Engineer: The target is a UPF0033 domain-containing protein from Gammaproteobacteria, or one domain of it: MSHQTLDMSGHNCPMPILKTKQALTAMNAKDTIEVICTDKGSTKDFIAFCNQTGNALISHSDQDNHFIFHIEKS

The starting binder is a nanobody: QVQLVESGGGLVQAGASLRLSCAASGSFDPDDIAAVGWYRQAPGKQRELVAAIIVPIGPINYADSVKGRFTISRDRAKNMVYLQMNSLKPEDTAVYYCNFIEEIDHELYESWGQGTQVTVSS

A model of the two together, with the target as the first chain:
């Protein structure tokens, strides 16, 4: 199992989702990724993305205008 | 290069429906399309996302102000993207832009249309 961090600060929809999709393609099952975003719509986007792709959104938070998503590859 | 042409805009009364179309042409591989979307810009405001499809997942992003009223769809075979706009309100008045994003060798490239005007009168 591996873990990586993807910093998408300053990027707007749909770029954080697209970069996350690219990263997940190269990952194995149970690998995890943290994605850092500053776009206000990110939570809605990542919830929808994970639901549609079957990857698990383990947790997410808002920290000082940063949104952090913890995703596990299914 | 993807060439994008929007159509279907116009002047309508509040409560009406419109269907916007975005025709994609030019030299591109449809398999390289990573996302398609509709954006709008009202006078004096920043361009805002209306709706997007992330390929192959489907529609995943609607602005809160249009959720339940607007529907994005894509016809991959015809290289068309649509925005069905129902229950139009004066605040939907804007120039609507189509956007395609290509993924080539892990790089993302945006293409934009010239826009189509939608005006909703009370």
């Amino acid at each position: 199992m591996s873990h990586q961090t993807l910093d998408m600060s300053g990027h707007n929809c749909p770029m954080p989702i697209l970069k996350t999709k690219q990263a997940l393609t190269a990952m194995n099952a149970k690998d995890t990724i943290e994605v850092i975003c500053t776009d206000k719509g990110s939570t809605k986007d990542f919830i929808a993305f994970c639901n549609q792709t079957g990857n698990a959104l383990i947790s997410h938070s808002d920290q000082d205008n940063h949104f952090i998503f913890h995703i596990e590859k299914s | 290069q993807v060439q994008l042409v929007e159509s279907g805009g116009g002047l309508v009364q509040a409560g009406a429906s419109l269907r916007l179309s975005c025709a994609a042409s030019g030299s591109f591989d449809p398999d390289d399309i990573a996302a398609v979307g509709w954006y709008r810009q009202a006078p004096g405001k920043q361009r805002e996302l209306v709706a997007a499809i992330i390929v192959p997942i489907g529609p995943i992003n609607y602005a809160d102000s249009v959720k339940g009223r607007f529907t994005i769809s894509r016809d991959r075979a015809k290289n068309m993207v649509y925005l069905q706009m129902n229950s139009l309100k004066p605040e939907d008045t804007a120039v609507y832009y189509c956007n395609f994003i290509e993924e080539i060798d892990h790089e993302l490239y945006e293409s934009w249309g010239q826009g189509t005007q939608v005006t909703v009168s009370s």

How does it sit?

Analyst: All structures and changes in binding here are computed from modelled interfaces, not measured. Numbering is sequential along each chain, with no antibody scheme. The binder's A34 and A35 in CDR1, I54 in CDR2, and I101 and L108 in CDR3 gather around target L18, part of a nonpolar patch with P14, M15 and I17. Binder I57 rests against target F49 and T53. Polar links include hydrogen bonds from CDR3 to target Q22 and a salt bridge from framework D64 to target K44.

Engineer: What does A35F do in CDR1?

Analyst: It comes out ahead in the prediction and becomes the current lead. Alanine touched target L18, while phenylalanine lies against target P14, and binder N61 gains a backbone hydrogen bond to target K44. The larger side chain probably fills the space over the nonpolar patch better.

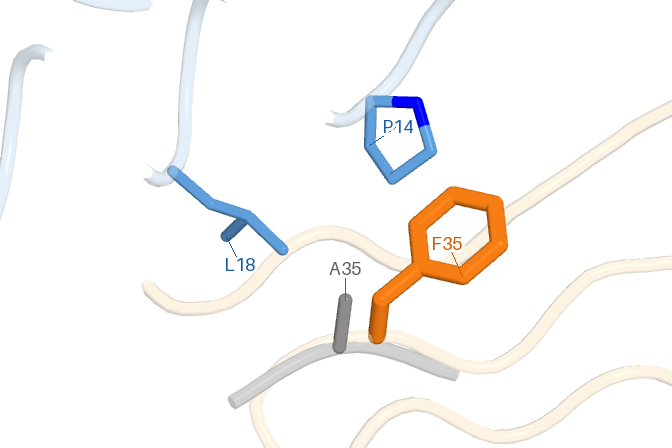
A35F near target P14 and L18, with the old side chain gray, the new one orange and target residues blue. Only one of the repeated predictions is pictured each time, with dashes for its possible hydrogen bonds; a bond that most other predictions lack is treated as absent in the text.

Engineer: What about F35V, I57L, N61F and L108V together, across all three loops?

Analyst: That mutant falls far behind the current lead. The replaced residues met the target at P14, at A48 and F49, at K44, and around L18, respectively. No reliable placement is predicted for the mutant, so contacts cannot explain the loss or assign it to one substitution.

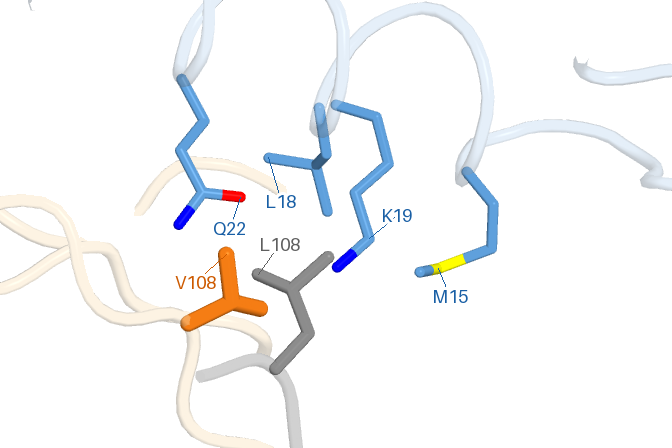
L108V beside target M15, L18, K19 and Q22.

Engineer: And P56I in CDR2 with I101A in CDR3?

Analyst: The prediction puts the pair behind. Isoleucine at 56 settles against target K21, F49 and T53, where proline only grazed the surface. But I101 covered target P14 and L18, and alanine hardly reaches L18. Binder V55 also loses its backbone hydrogen bond to target K21. Those losses may outweigh the new packing, though the two substitutions are not separated.

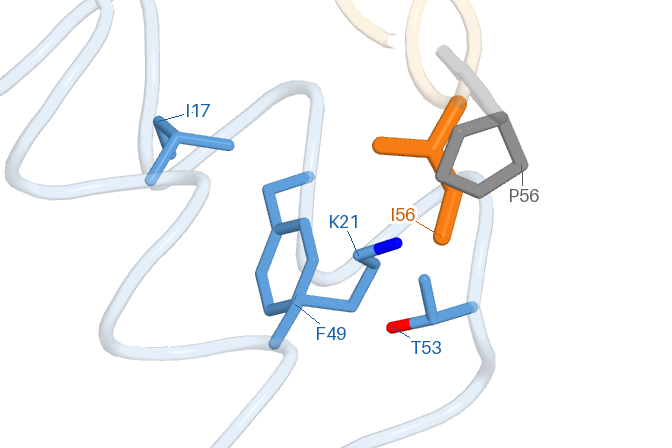
P56I with target I17, K21, F49 and T53.

Engineer: How do A34L in CDR1 and L108F in CDR3 fare?

Analyst: They come out ahead, and both join F35 in the current lead. L34 stays on target L18, and F108 keeps leucine's contacts with target M15, L18 and K19 while adding Q22. Binder P56 now leans on target K21, although V55 loses its backbone bond there and binder E103 stops packing against target Q22. Fuller coverage of this helix plausibly helps, but the credit belongs to the pair.

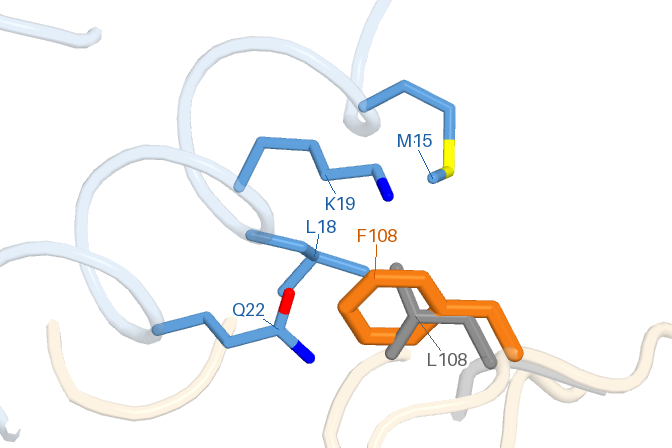
L108F alongside target M15, L18, K19 and Q22.

Engineer: What happens with P59S in CDR2?

Analyst: It comes out about level, so the current lead stays. Neither proline nor serine holds a steady contact with the target here. Elsewhere, binder L34 and P56 gain contacts around target I17, L18 and K21, while CDR2 gives up some with target K44, F49 and T53. These shifts may cancel.

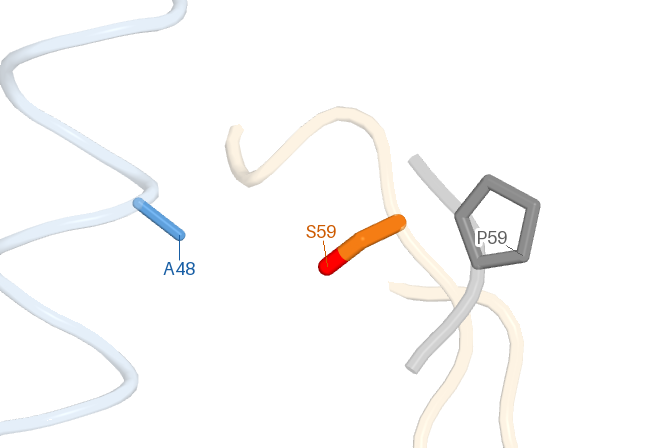
P59S near target A48.

Engineer: And its neighbour, G58D?

Analyst: This mutant lands behind. Neither residue at 58 makes lasting contact with the target, yet binder N61 loses its backbone bond to target K44, and binder Y62 loses contact with target C13 and its hydrogen bond to D45. Glycine allows backbone shapes that other residues resist, so aspartate may disturb the loop indirectly.

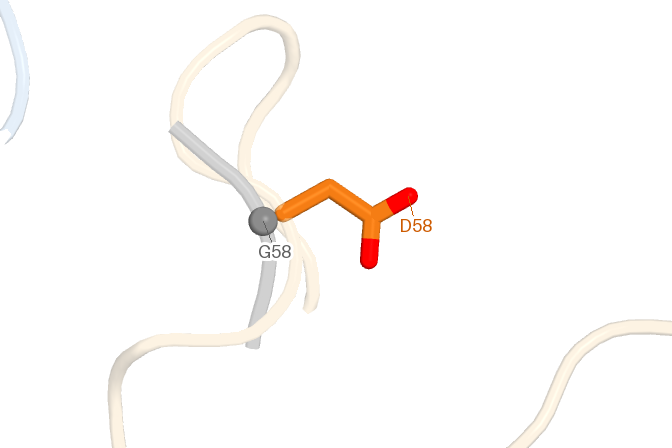
G58D, with no target residue close enough to be drawn.

Engineer: What about E102Q in CDR3?

Analyst: The prediction is essentially unchanged, and the substitution is not kept. Neither glutamate nor glutamine steadily touches the target, which suggests this charge matters little to the interface.

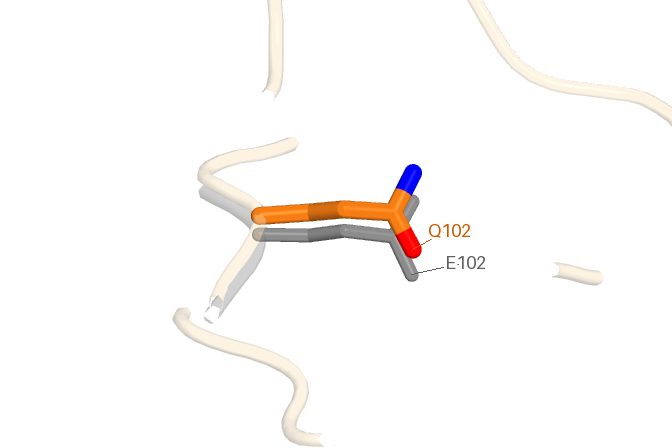
E102Q, with no target residue near enough to show.

Engineer: Suppose D29S and F35V in CDR1 come with P56F and P59S in CDR2?

Analyst: That mutant comes out ahead, and all four pass into the current lead. V35 touches target L18 as well as P14. F56 keeps proline's contacts with target K21 and F49 and trades T53 for I17, a setting that suits an aromatic ring, since even lysine offers a nonpolar stem. S59 now hydrogen-bonds to target D45, while position 29 still has no steady contact.

Binder I54 also gains target C13 and I17, and binder L34 gains target K21, though the binder's N61 backbone bond and Y62 contacts go. No single substitution can take the credit. P59S alone made no steady contact, so its new bond seems to depend on its surroundings.

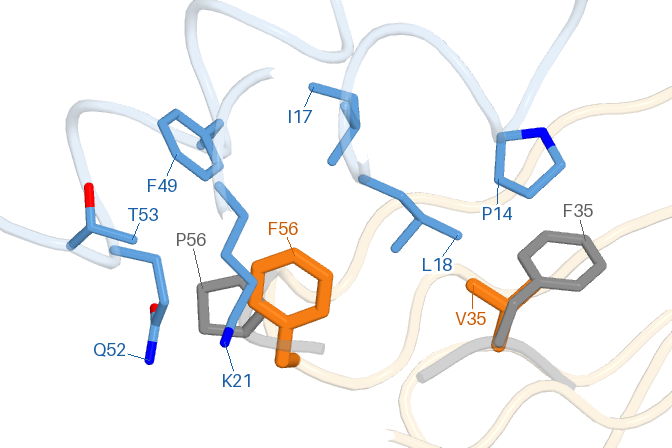
P56F and F35V among target P14, I17, L18, K21, F49, Q52 and T53.

Engineer: How about L34I in CDR1 with I54Y, I57V and I60P in CDR2?

Analyst: They drop far behind in the prediction. I57 reached target I17, D45, A48, F49 and Q52, but the shorter valine keeps only Q52. Position 34 loses target K21, and 54 loses target C13. The backbone bond from 60 to target K44 disappears, as do hydrogen bonds from binder S59 and N61. Proline restricts the backbone and lacks an amide hydrogen, so it may help reshape CDR2. Gains elsewhere, including a salt bridge from binder D64 to target K44, do not compensate.

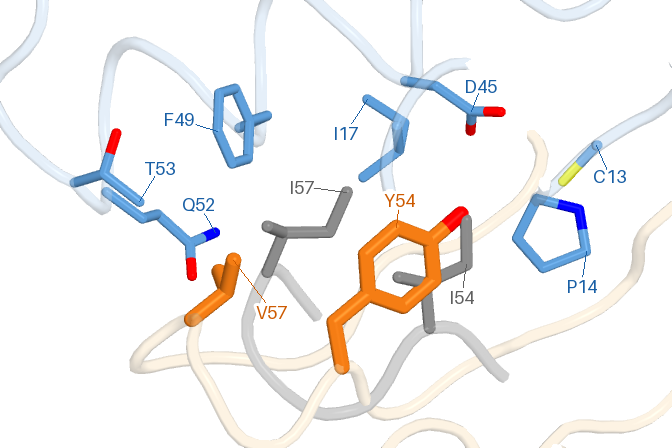
I57V and I54Y with target C13, P14, I17, D45, F49, Q52 and T53.

Engineer: What does I57M do alone?

Analyst: It trails the current lead by a wide margin. Methionine retains target I17, D45, A48 and F49 but misses Q52. Binder L49 and I54 also come off target C13, and binder L34 off target K21. Both side chains are nonpolar, so isoleucine's stiffer, branched shape may be what seats the loop, though these contacts only partly explain so large a drop.

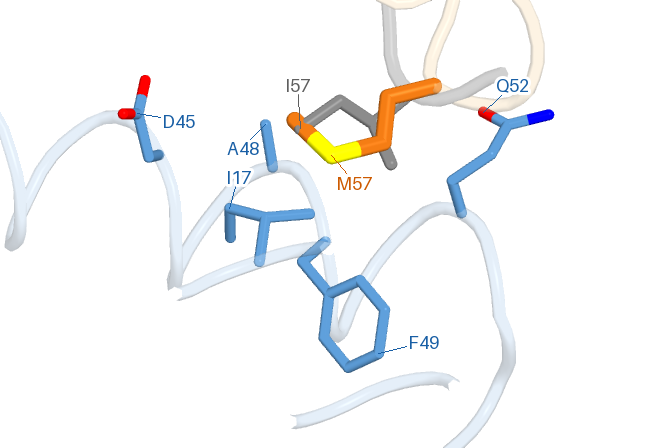
I57M against target I17, D45, A48, F49 and Q52.

Engineer: And F56Q, next to it?

Analyst: The prediction places it far behind. The ring lay against target I17, K21 and F49, whereas glutamine only brushes K21, Q52 and T53. Binder L34 loses target K21 too. A polar amide is probably a poor replacement for a broad nonpolar face here.

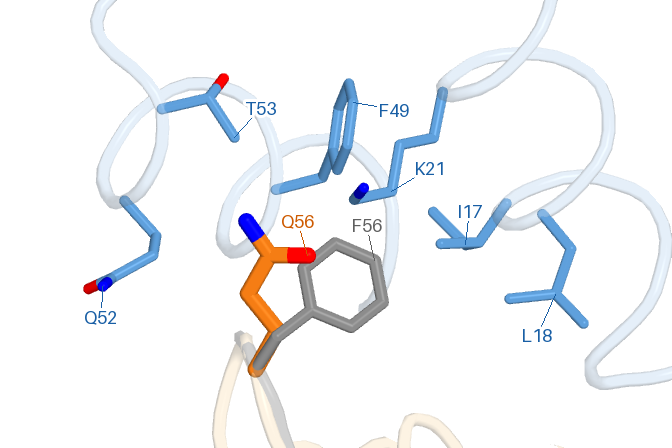
F56Q near target I17, L18, K21, F49, Q52 and T53.

Engineer: What if V35A restores the starting residue in CDR1?

Analyst: It comes out behind. Alanine keeps target P14 but loses L18, and framework L49 leaves target C13. New contacts from binder Y39, I54 and I101 do not make up for it. Together with A35F, this suggests the position benefits from more nonpolar bulk than alanine has.

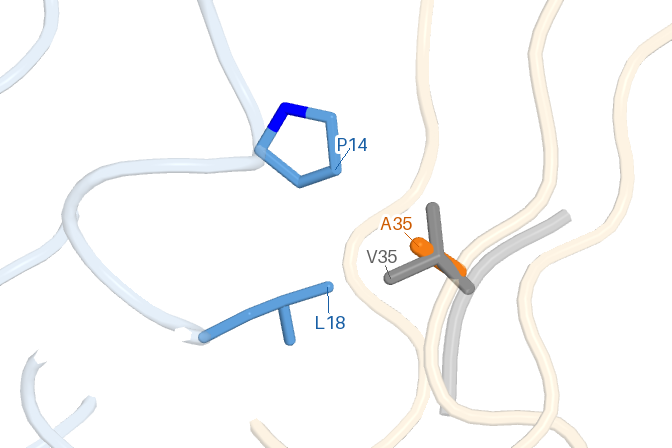
V35A beside target P14 and L18.

Engineer: What of I54N and N61D in CDR2, with H106N and F108M in CDR3?

Analyst: This mutant ends up far behind. The prediction cannot place it with confidence, so its contacts are unknown. In the current lead, I54 covers target C13, P14 and I17, N61 hydrogen-bonds to target K44 and D45, and H106 and F108 both meet target Q22. A polar group on the nonpolar patch and a negative charge beside D45 are plausible liabilities, but neither is isolated.

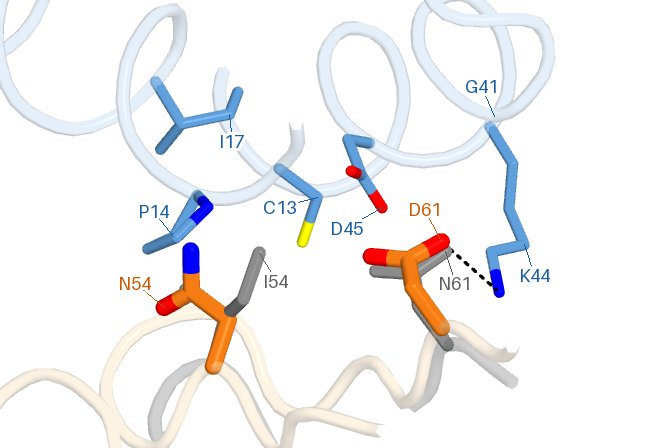
N61D and I54N with target C13, P14, I17, G41, K44 and D45.

Engineer: And V35A combined with I54V, F56A and I60E in CDR2?

Analyst: The combination falls far behind. The smaller side chains at 35 and 54 keep only target P14, and A56 keeps only target K21. Position 60 loses its backbone bond to target K44, and binder I57 slips off target A48 and Q52. CDR3 picks up some contacts, but the thinner nonpolar coverage likely costs more, in line with the single substitutions at 35 and 56.

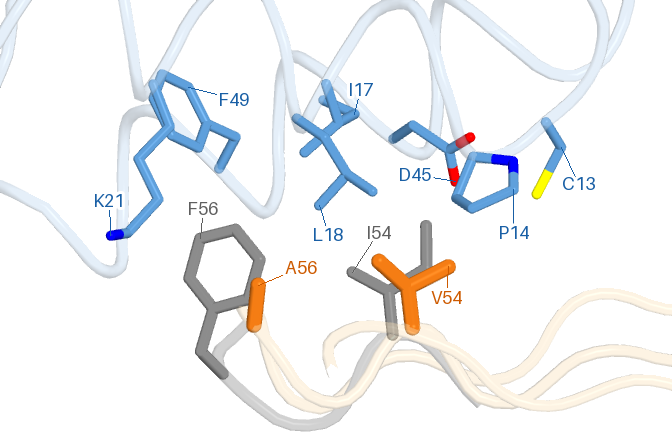
F56A and I54V among target C13, P14, I17, L18, K21, D45 and F49.

Engineer: How does S59N in CDR2 compare?

Analyst: It comes out behind in the prediction. Asparagine keeps the hydrogen bond to target D45 and adds one to the backbone of target K44. However, binder I54 and I57 both lose target I17, and I57 also loses target Q52. The extra bond may come at the price of pulling the loop away from its nonpolar contacts.

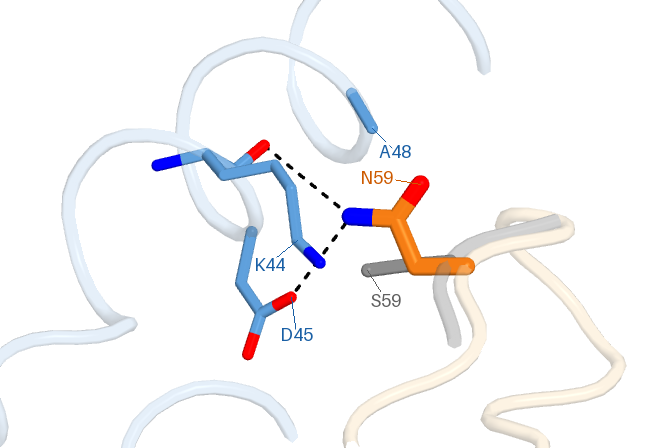
S59N near target K44, D45 and A48.

Engineer: What does F108Y do in CDR3?

Analyst: It runs about even with the current lead, so phenylalanine stays. Both rings rest on target L18 and Q22. Tyrosine adds a hydrogen bond to the L18 backbone, while binder H106 loses contact with target T25. The hydroxyl appears tolerated without a net benefit.

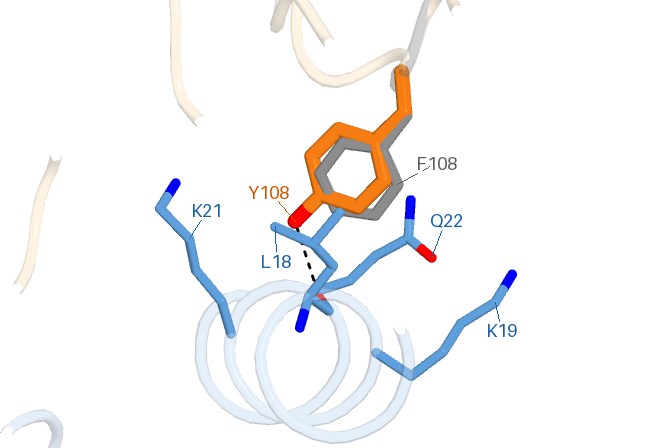
F108Y alongside target L18, K19, K21 and Q22.

Engineer: Which design is best overall?

Analyst: The one carrying D29S, A34L, A35V, P56F, P59S and L108F. It comes out far ahead of the start, with a confidently predicted interface: QVQLVESGGGLVQAGASLRLSCAASGSFSPDDILVVGWYRQAPGKQRELVAAIIVFIGSINYADSVKGRFTISRDRAKNMVYLQMNSLKPEDTAVYYCNFIEEIDHEFYESWGQGTQVTVSS

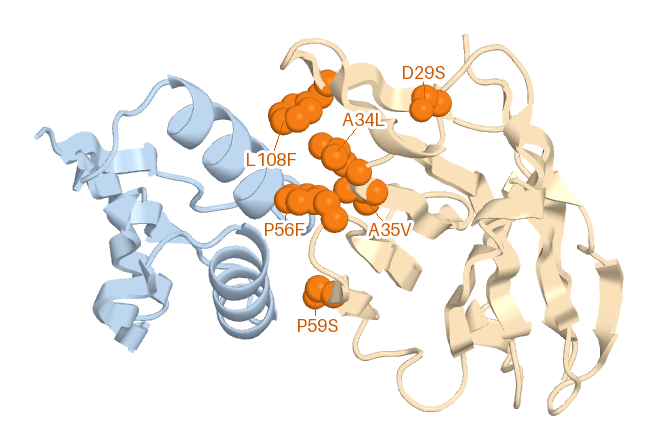
The whole final complex, with the target pale blue, the binder pale orange and side chains that differ from the start as orange spheres.

Engineer: So what does this target want from a binder?

Analyst: The predictions favor close nonpolar coverage of target C13, P14, I17, L18 and F49, much of it from CDR2. Single substitutions give the clearest support for an aromatic ring at binder 56, isoleucine at 57, and something larger than alanine, such as valine, at 35. Binder L34, I54 and I101 complete that surface, though they are only varied in combinations. At 108, phenylalanine and tyrosine serve about equally against target L18 and Q22.

At the polar edges, the favored design has a small serine at 59, the backbone of 60 and asparagine at 61 bonding to target K44 and D45. Binder E103 pairs with target K21, and binder H106 makes a backbone bond to target Q22.

The predictions argue against shrinking the central nonpolar residues or making them polar, against methionine at 57, and against aspartate in place of G58. They also give no reason to add a hydrogen bond when it costs existing packing.